# Editing a minibinder against an XAC2610-related protein from Pseudomonas

Target: MRYILPLFAILYLPKTLPTEQYTSDEKHSKPYNCTGKLKNKIETLLENLSDNEKIECTDINFDGQPEIIIRHPPSGQTQMSSVFIFNEKSKSFIKNEEISNIPCLEIDEKNKRISGTCFSSSNCDTWSEEYKFNKEEKLEITAMKGTYCDPSTGDTYSYFEKYNDGKISERKVAPIVKKD

Starting binder: MSKFEEIYEIVKKHKDEKSPLEVFRIVRKEFPKMEVLRIGTLVQMFFVLDEEEAEKAIKELEKQ

Predicted structure:
Amino acid sequence: MRYILPLFAILYLPKTLPTEQYTSDEKHSKPYNCTGKLKNKIETLLENLSDNEKIECTDINFDGQPEIIIRHPPSGQTQMSSVFIFNEKSKSFIKNEEISNIPCLEIDEKNKRISGTCFSSSNCDTWSEEYKFNKEEKLEITAMKGTYCDPSTGDTYSYFEKYNDGKISERKVAPIVKKD
Amino acid sequence: MSKFEEIYEIVKKHKDEKSPLEVFRIVRKEFPKMEVLRIGTLVQMFFVLDEEEAEKAIKELEKQ
């Protein structure tokens, strides 16, 4: 059997298997997904974790070090999280209230964006907050979008807002035309 | 006064000076037990409605 490896190797080198957390839609594994390096630093958080809470490790502020996210059970369609950032002075993880207040928290590591995107089952009530870190490493809102329904007319509307330097720069509200 | 009327008054008070996001954050502090998605959509709607339209919407909300 001649070798096939060179053709195979030429196409893609070097590679590992897809990462163990290829997507994190729903991890039903152990109570934490963090690397072993963080285990000792998060042990107290793990011990206080309730059965219906989930812990994740993600680089939220894009500094190359993971932060800790505790996902709480949803209330209706809204899921809140508690986000902890390691503080070098105190040598401990400290809750970041600003990020923890973002509902339905989503982290886009590839694009270095943070969002909070909540959906209802009916599309009448959707909400998305989009953020980035500015040059001073402070979190800034960049966009808001979503939908609402007017209860007196039954009409559905979408809204979109763009923000520059913390100030609204564009706002659009438009009806959504239903298609039967 | 219903909470929907209270939320509308907050929006009306601030909408000429503040963005919907800023008003949303104010309402969240005032109504911490109300579902966040509900607050967001009420604020966005009340930013658009005039007083007559808001009255009609509030009456419908109060029936539910």

All structures and binding effects here are computed predictions, not experimental findings.

Trial 1. The starting binder was the first reference, the design to beat, and it received Q44N and E60L. Its Q44, in helix 3, touched target W127 and Y159 and hydrogen-bonded to E161 and R171; its E60, in helix 4, lay against target P151 and S152. With these edits in the binder, predicted affinity fell sharply. No reliable bound structure emerged. The shorter asparagine may have fallen short of its partners, but either edit could have been responsible.

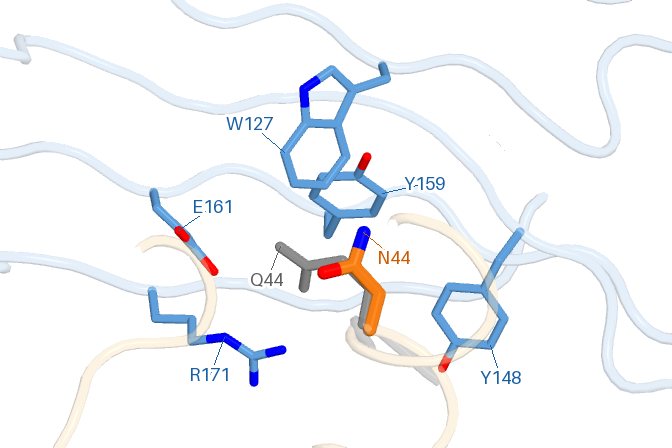
Q44N laid onto the earlier design's pose near target W127, Y159, E161 and R171, with the old side chain gray, the new one orange and target residues blue. In every panel, a dashed line is a polar contact in that particular model; the text goes by what most predictions agree on, which may be fewer bonds.

Trial 2. V36I and T41S both changed helix 3. Binder V36 rested on target T78 and P103, while T41 hydrogen-bonded to target D125 and touched Y148. Predicted binding with the pair improved, and this became the reference. Both new residues kept the same partners. Isoleucine may have filled its site better, or serine may have supplied the hydroxyl with less crowding; the trial could not separate the two.

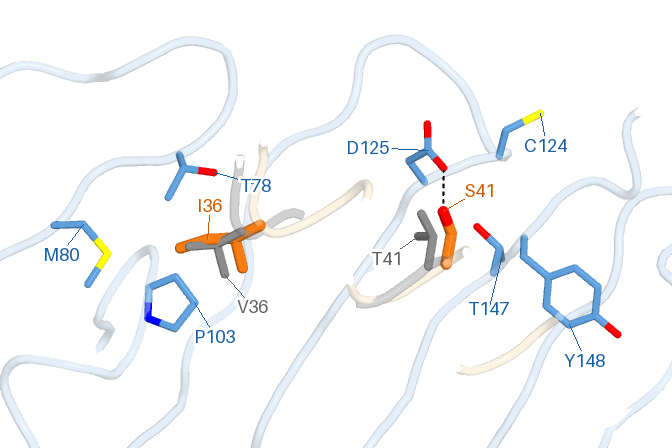
T41S and V36I with target T78, P103, D125 and Y148.

Trial 3. E35I replaced a binder loop residue that only grazed the target from S75 to T78. The variant came out level with the reference in predicted affinity and was not kept. Isoleucine just brushed target T78, suggesting that this position was too peripheral for either charge or greasiness to matter much.

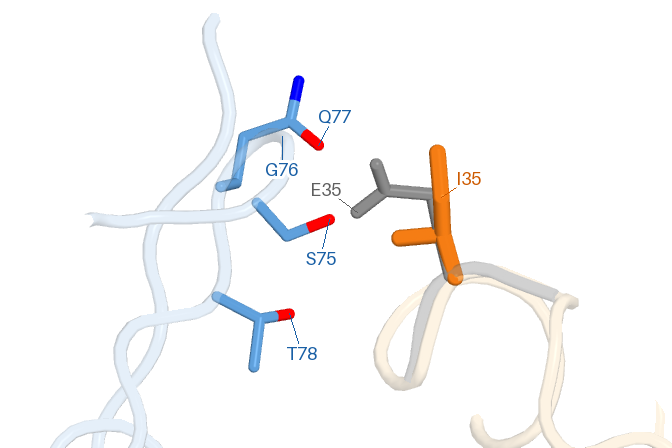
E35I beside target S75, G76, Q77 and T78.

Trial 4. G40I added a branched side chain to helix 3, where the binder's glycine made only faint contact with target W127 and Y159. Incorporating it was predicted to reduce affinity greatly, and the complex could not be modelled with confidence. Glycine probably let the helix sit close to these rings, leaving little room for anything large.

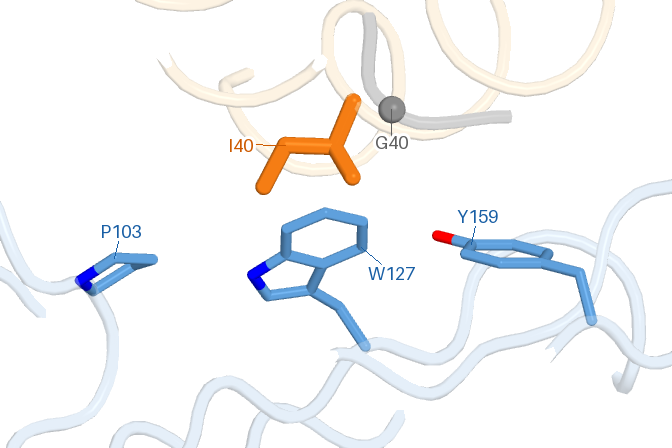
G40I with target P103, W127 and Y159.

Trial 5. S41K replaced the binder serine that hydrogen-bonded to target D125 and lay against Y148. After the edit, the binder was expected to hold the target far more loosely than the reference did. There was no dependable pose to inspect. Lysine beside aspartate sounds attractive, but a site that accepted threonine and serine was probably too tight for so long a chain.

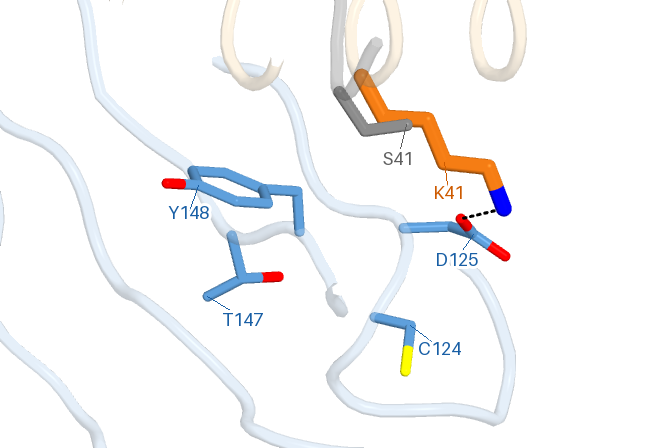
S41K near target C124, D125 and Y148.

Trial 6. G40Y put an aromatic ring in place of the binder glycine that skimmed target W127 and Y159. With tyrosine there, predicted affinity dropped steeply. The new residue hydrogen-bonded to target W127 and touched M144, but binder F24 lost its own contact with W127. As with isoleucine, bulk here seemed to disrupt the existing fit, and new contacts did not make up for it.

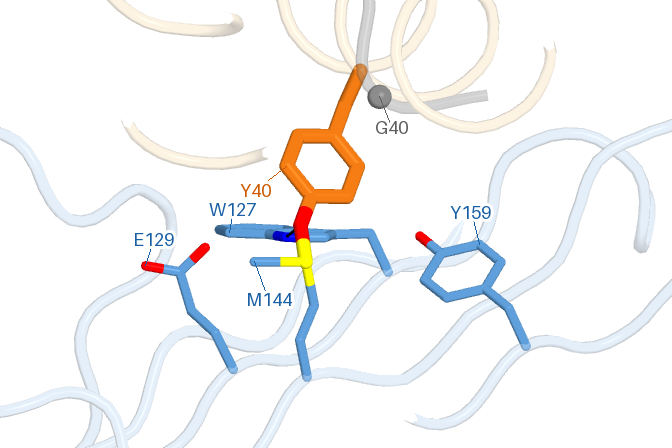
G40Y among target W127, E129, M144 and Y159.

Trial 7. M45K changed a helix 3 methionine that lay across target Y148, D150 and P151. Predicted binding worsened greatly, and no convincing bound arrangement was found. Lysine is similar in length to methionine, so the likelier problem was putting a charge against tyrosine and proline rings, even with an aspartate nearby.

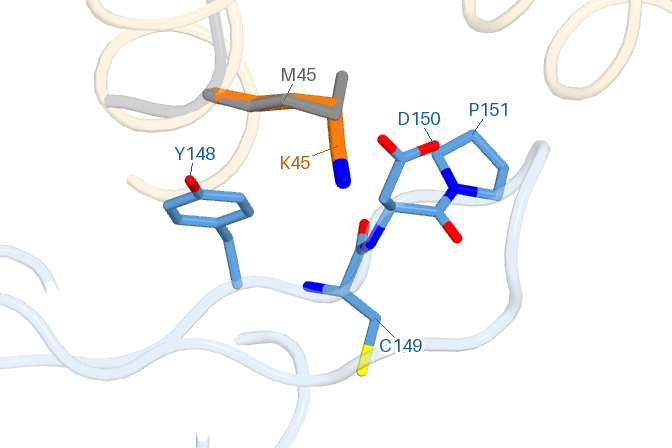
M45K laid onto the earlier design's pose, with target Y148, D150 and P151.

Trial 8. F24Y added a hydroxyl to the helix 2 ring that leaned on target W127. The variant showed a gain in predicted affinity and became the reference, carrying I36 and S41 with it. Tyrosine kept the W127 contact and formed a hydrogen bond to target E129. The likely benefit was reaching a polar partner without giving up the aromatic fit.

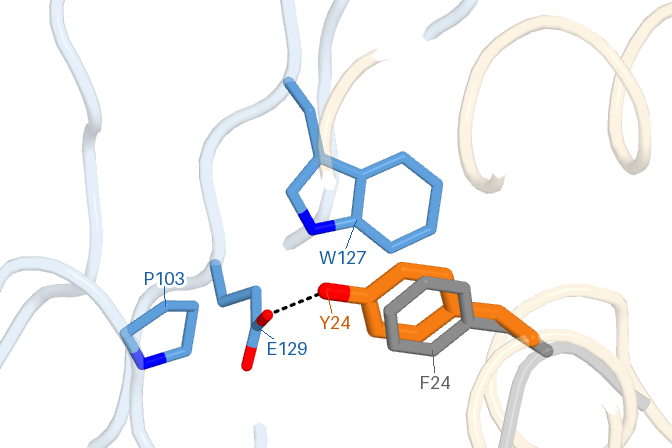
F24Y with target P103, W127 and E129.

Trial 9. Q44E put a negative charge where the binder's glutamine touched target Y148 and Y159 and hydrogen-bonded to E161 and R171. Incorporating it left predicted affinity about unchanged, so the reference stood. Glutamate formed a salt bridge with target R171 but also sat close to the like-charged E161. Attraction and repulsion may have roughly cancelled.

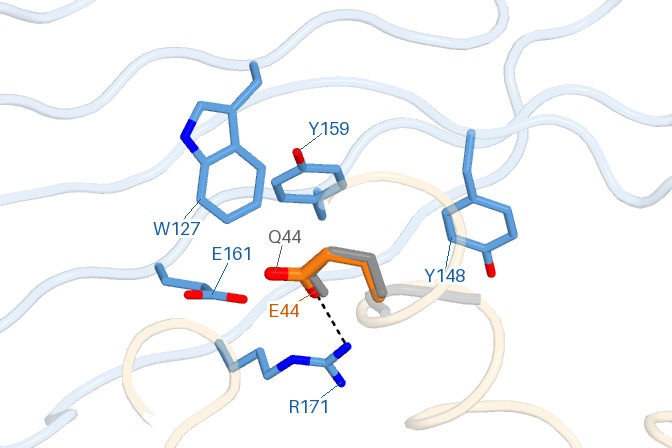
Q44E with target Y148, Y159, E161 and R171.

Trial 10. Y24M removed the binder tyrosine that touched target W127 and hydrogen-bonded to E129. After this edit, the modelled grip was looser than the reference's. Methionine still met W127 and also reached target M144, but the hydrogen bond was gone. Together with the phenylalanine comparison, this suggested that the site preferred a ring bearing a hydroxyl to a purely greasy residue.

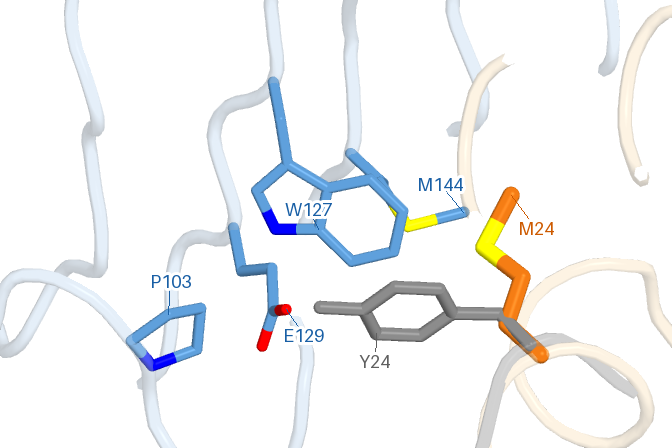
Y24M with target W127, E129 and M144.

Trial 11. R38L and L61Y came together. Binder R38, in helix 3, formed a salt bridge with target D125, and L61, in helix 4, touched target P151. With both edits in place, predicted affinity held, and neither was kept. L38 had no consistent partner on the target, while Y61 stayed on P151. Either the salt bridge contributed little, or the tyrosine made up for its loss.

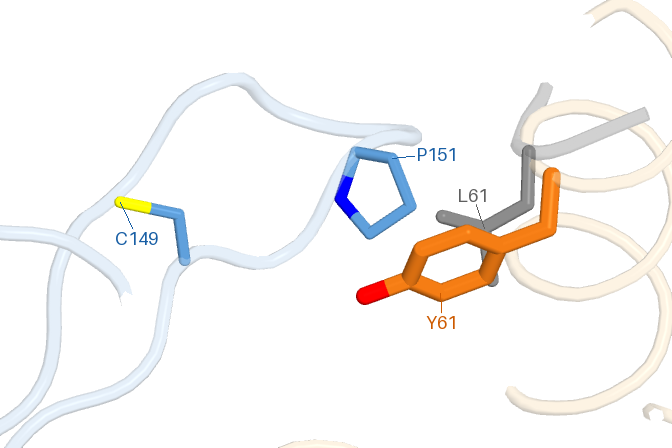
L61Y beside target C149 and P151.

Trial 12. S19H and V48L enlarged a binder loop residue touching target Y163 and I168, and a helix 3 residue touching target V173. Predicted binding with the pair was much worse. H19 kept I168 but lost Y163, while L48 added target Y148 as binder Q44 lost contact with it. Crowding around that ring was one possibility, though neither edit could be singled out.

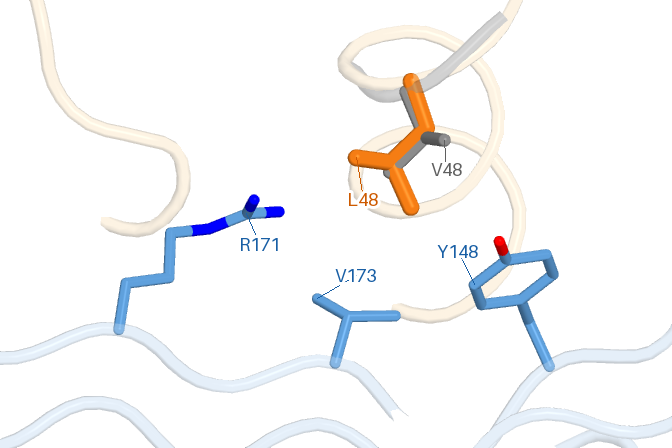
V48L with target Y148, R171 and V173.

Trial 13. I36Q placed a polar amide where the binder's isoleucine rested on target T78 and P103. The variant showed a loss of predicted affinity. Glutamine kept T78 but traded P103 for target M80, and binder E35 gained a hydrogen bond to the backbone of target Q77. A branched hydrophobic residue, whether valine or isoleucine, seemed better able to cover the proline.

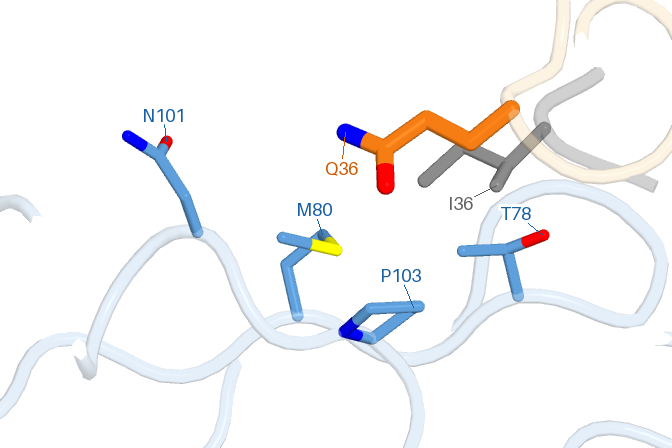
I36Q with target T78, M80 and P103.

Trial 14. K56H changed a helix 4 lysine that had only glancing contact with target S152. Incorporating it was not predicted to alter affinity appreciably, and the reference remained. Histidine was just as marginal, and binder E60 lost its contact with S152. The side chain at position 56 probably contributed little.

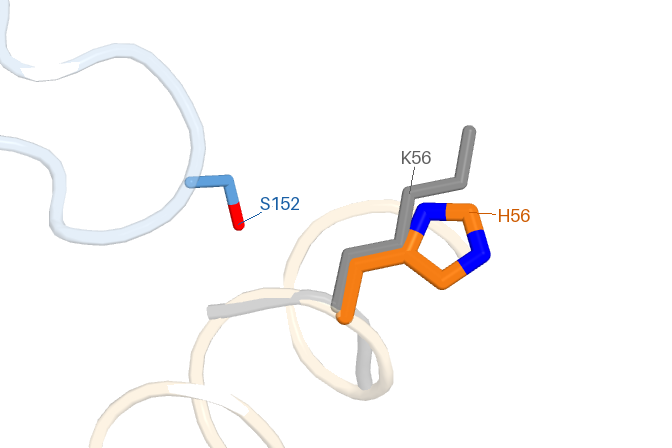
K56H beside target S152.

Trial 15. P20Y was paired with I36V, a return to the starting valine. Binder P20, at the start of helix 2, touched target E161, and I36 touched target T78 and P103. After the edits, the binder was predicted to hold on far more loosely than the reference. V36 kept the same partners and Y20 spread over target M144, E161, R171 and V173, but binder Q44 lost its hydrogen bonds to E161 and R171. The ring may have intruded on that region, although the valine could have shared the blame.

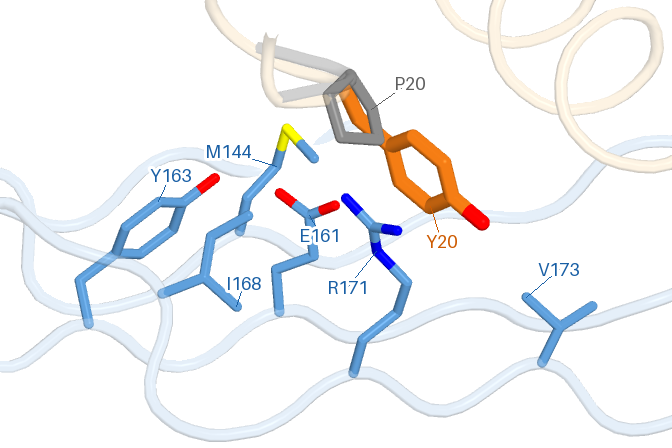
P20Y with target M144, E161, R171 and V173.

Trial 16. Q44L swapped in a hydrophobic residue for the binder glutamine that touched target Y148 and Y159 and hydrogen-bonded to E161 and R171. With leucine in the binder, predicted affinity rose, making this the new reference. The hydrogen bonds disappeared, and L44 nestled among target W127, M144, G146 and Y159. Binder P20 also gained target Y159, and V48 gained Y148. Filling this largely nonpolar hollow was apparently worth more than the polar bonds that glutamine or glutamate made at its edge.

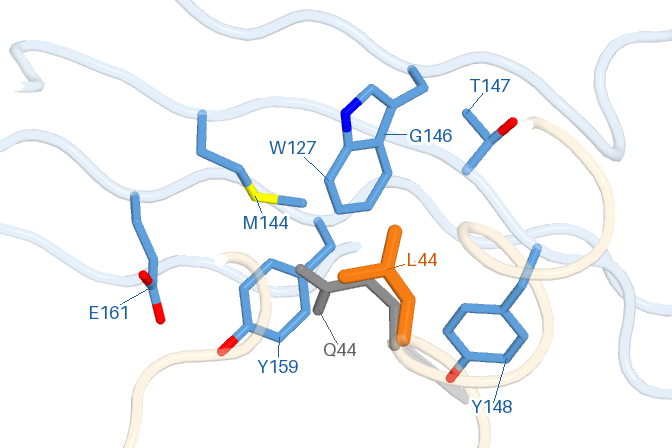
Q44L among target W127, M144, G146 and Y159.

Trial 17. L44I moved the branch point of the binder side chain seated against target W127, M144, G146 and Y159. Predicted binding held, and leucine stayed. Isoleucine exchanged target M144 for Y148 and kept the other partners, while binder P20 picked up M144. The hollow seemed to care more about size and hydrophobicity than exact shape.

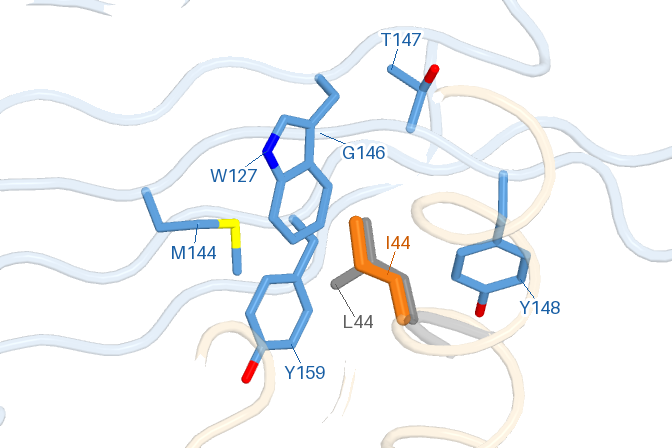
L44I among target W127, M144, G146, Y148 and Y159.

Trial 18. P20K and G40W replaced the binder proline touching target Y159 and E161 and the glycine that grazed target W127. The variant suffered a large loss of predicted affinity. K20 formed a salt bridge with target E161 but sat near the positive R171. W40 pressed against target W127 and M144, and binder L44 lost both. Tryptophan displacing the leucine would fit the earlier results at position 40, though the lysine's share was unknown.

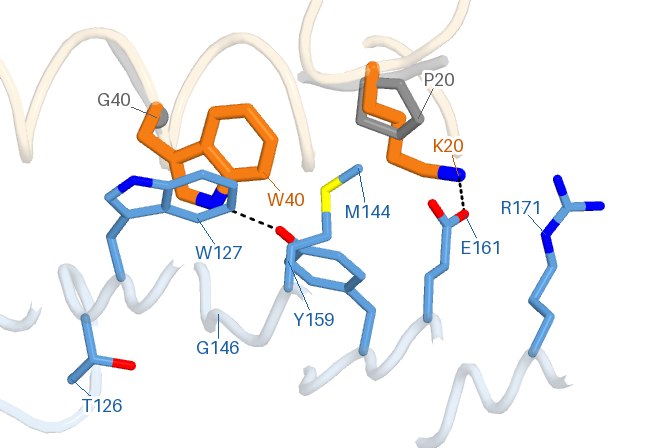
P20K and G40W with target W127, M144, Y159, E161 and R171.

The best design overall came from trial 16. It carried F24Y, V36I, T41S and Q44L, and was predicted to bind far better than the starting binder, with a confidently modelled interface.

Final binder: MSKFEEIYEIVKKHKDEKSPLEVYRIVRKEFPKMEILRIGSLVLMFFVLDEEEAEKAIKELEKQ

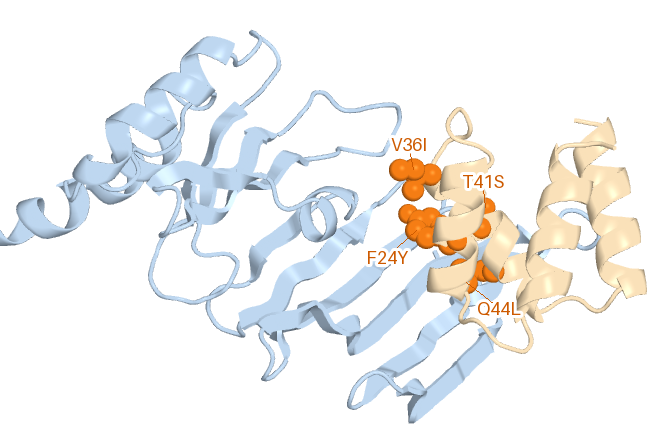
The whole final complex, with the target pale blue, the binder pale orange and the side chains that differ from the start as orange spheres.

The predictions favored a binder that laid helices 2 and 3 closely over the target's W127, Y148 and Y159. At binder position 44 they favored leucine or isoleucine. At 24 they favored tyrosine against target W127, although its hydrogen bond to E129 did not appear in the final model. Position 36 suited a branched hydrophobic residue on target T78 and P103, position 41 a small hydroxyl-bearing one for target D125, and position 45 an uncharged one such as methionine over target Y148 and P151.

Binder L21, R25, R28 and L37 also sat in the interface but were never varied. Positions 35 and 56 tolerated the edits tried, as did 38 and 61 together. The predictions argued against bulk in place of binder G40, lysine at 41 or 45, glutamine at 36 and methionine at 24. They also leaned toward keeping S19, P20 and V48, though those were only changed in paired edits. Throughout, extra contacts brought no predicted benefit when a larger side chain pushed its neighbors off the target.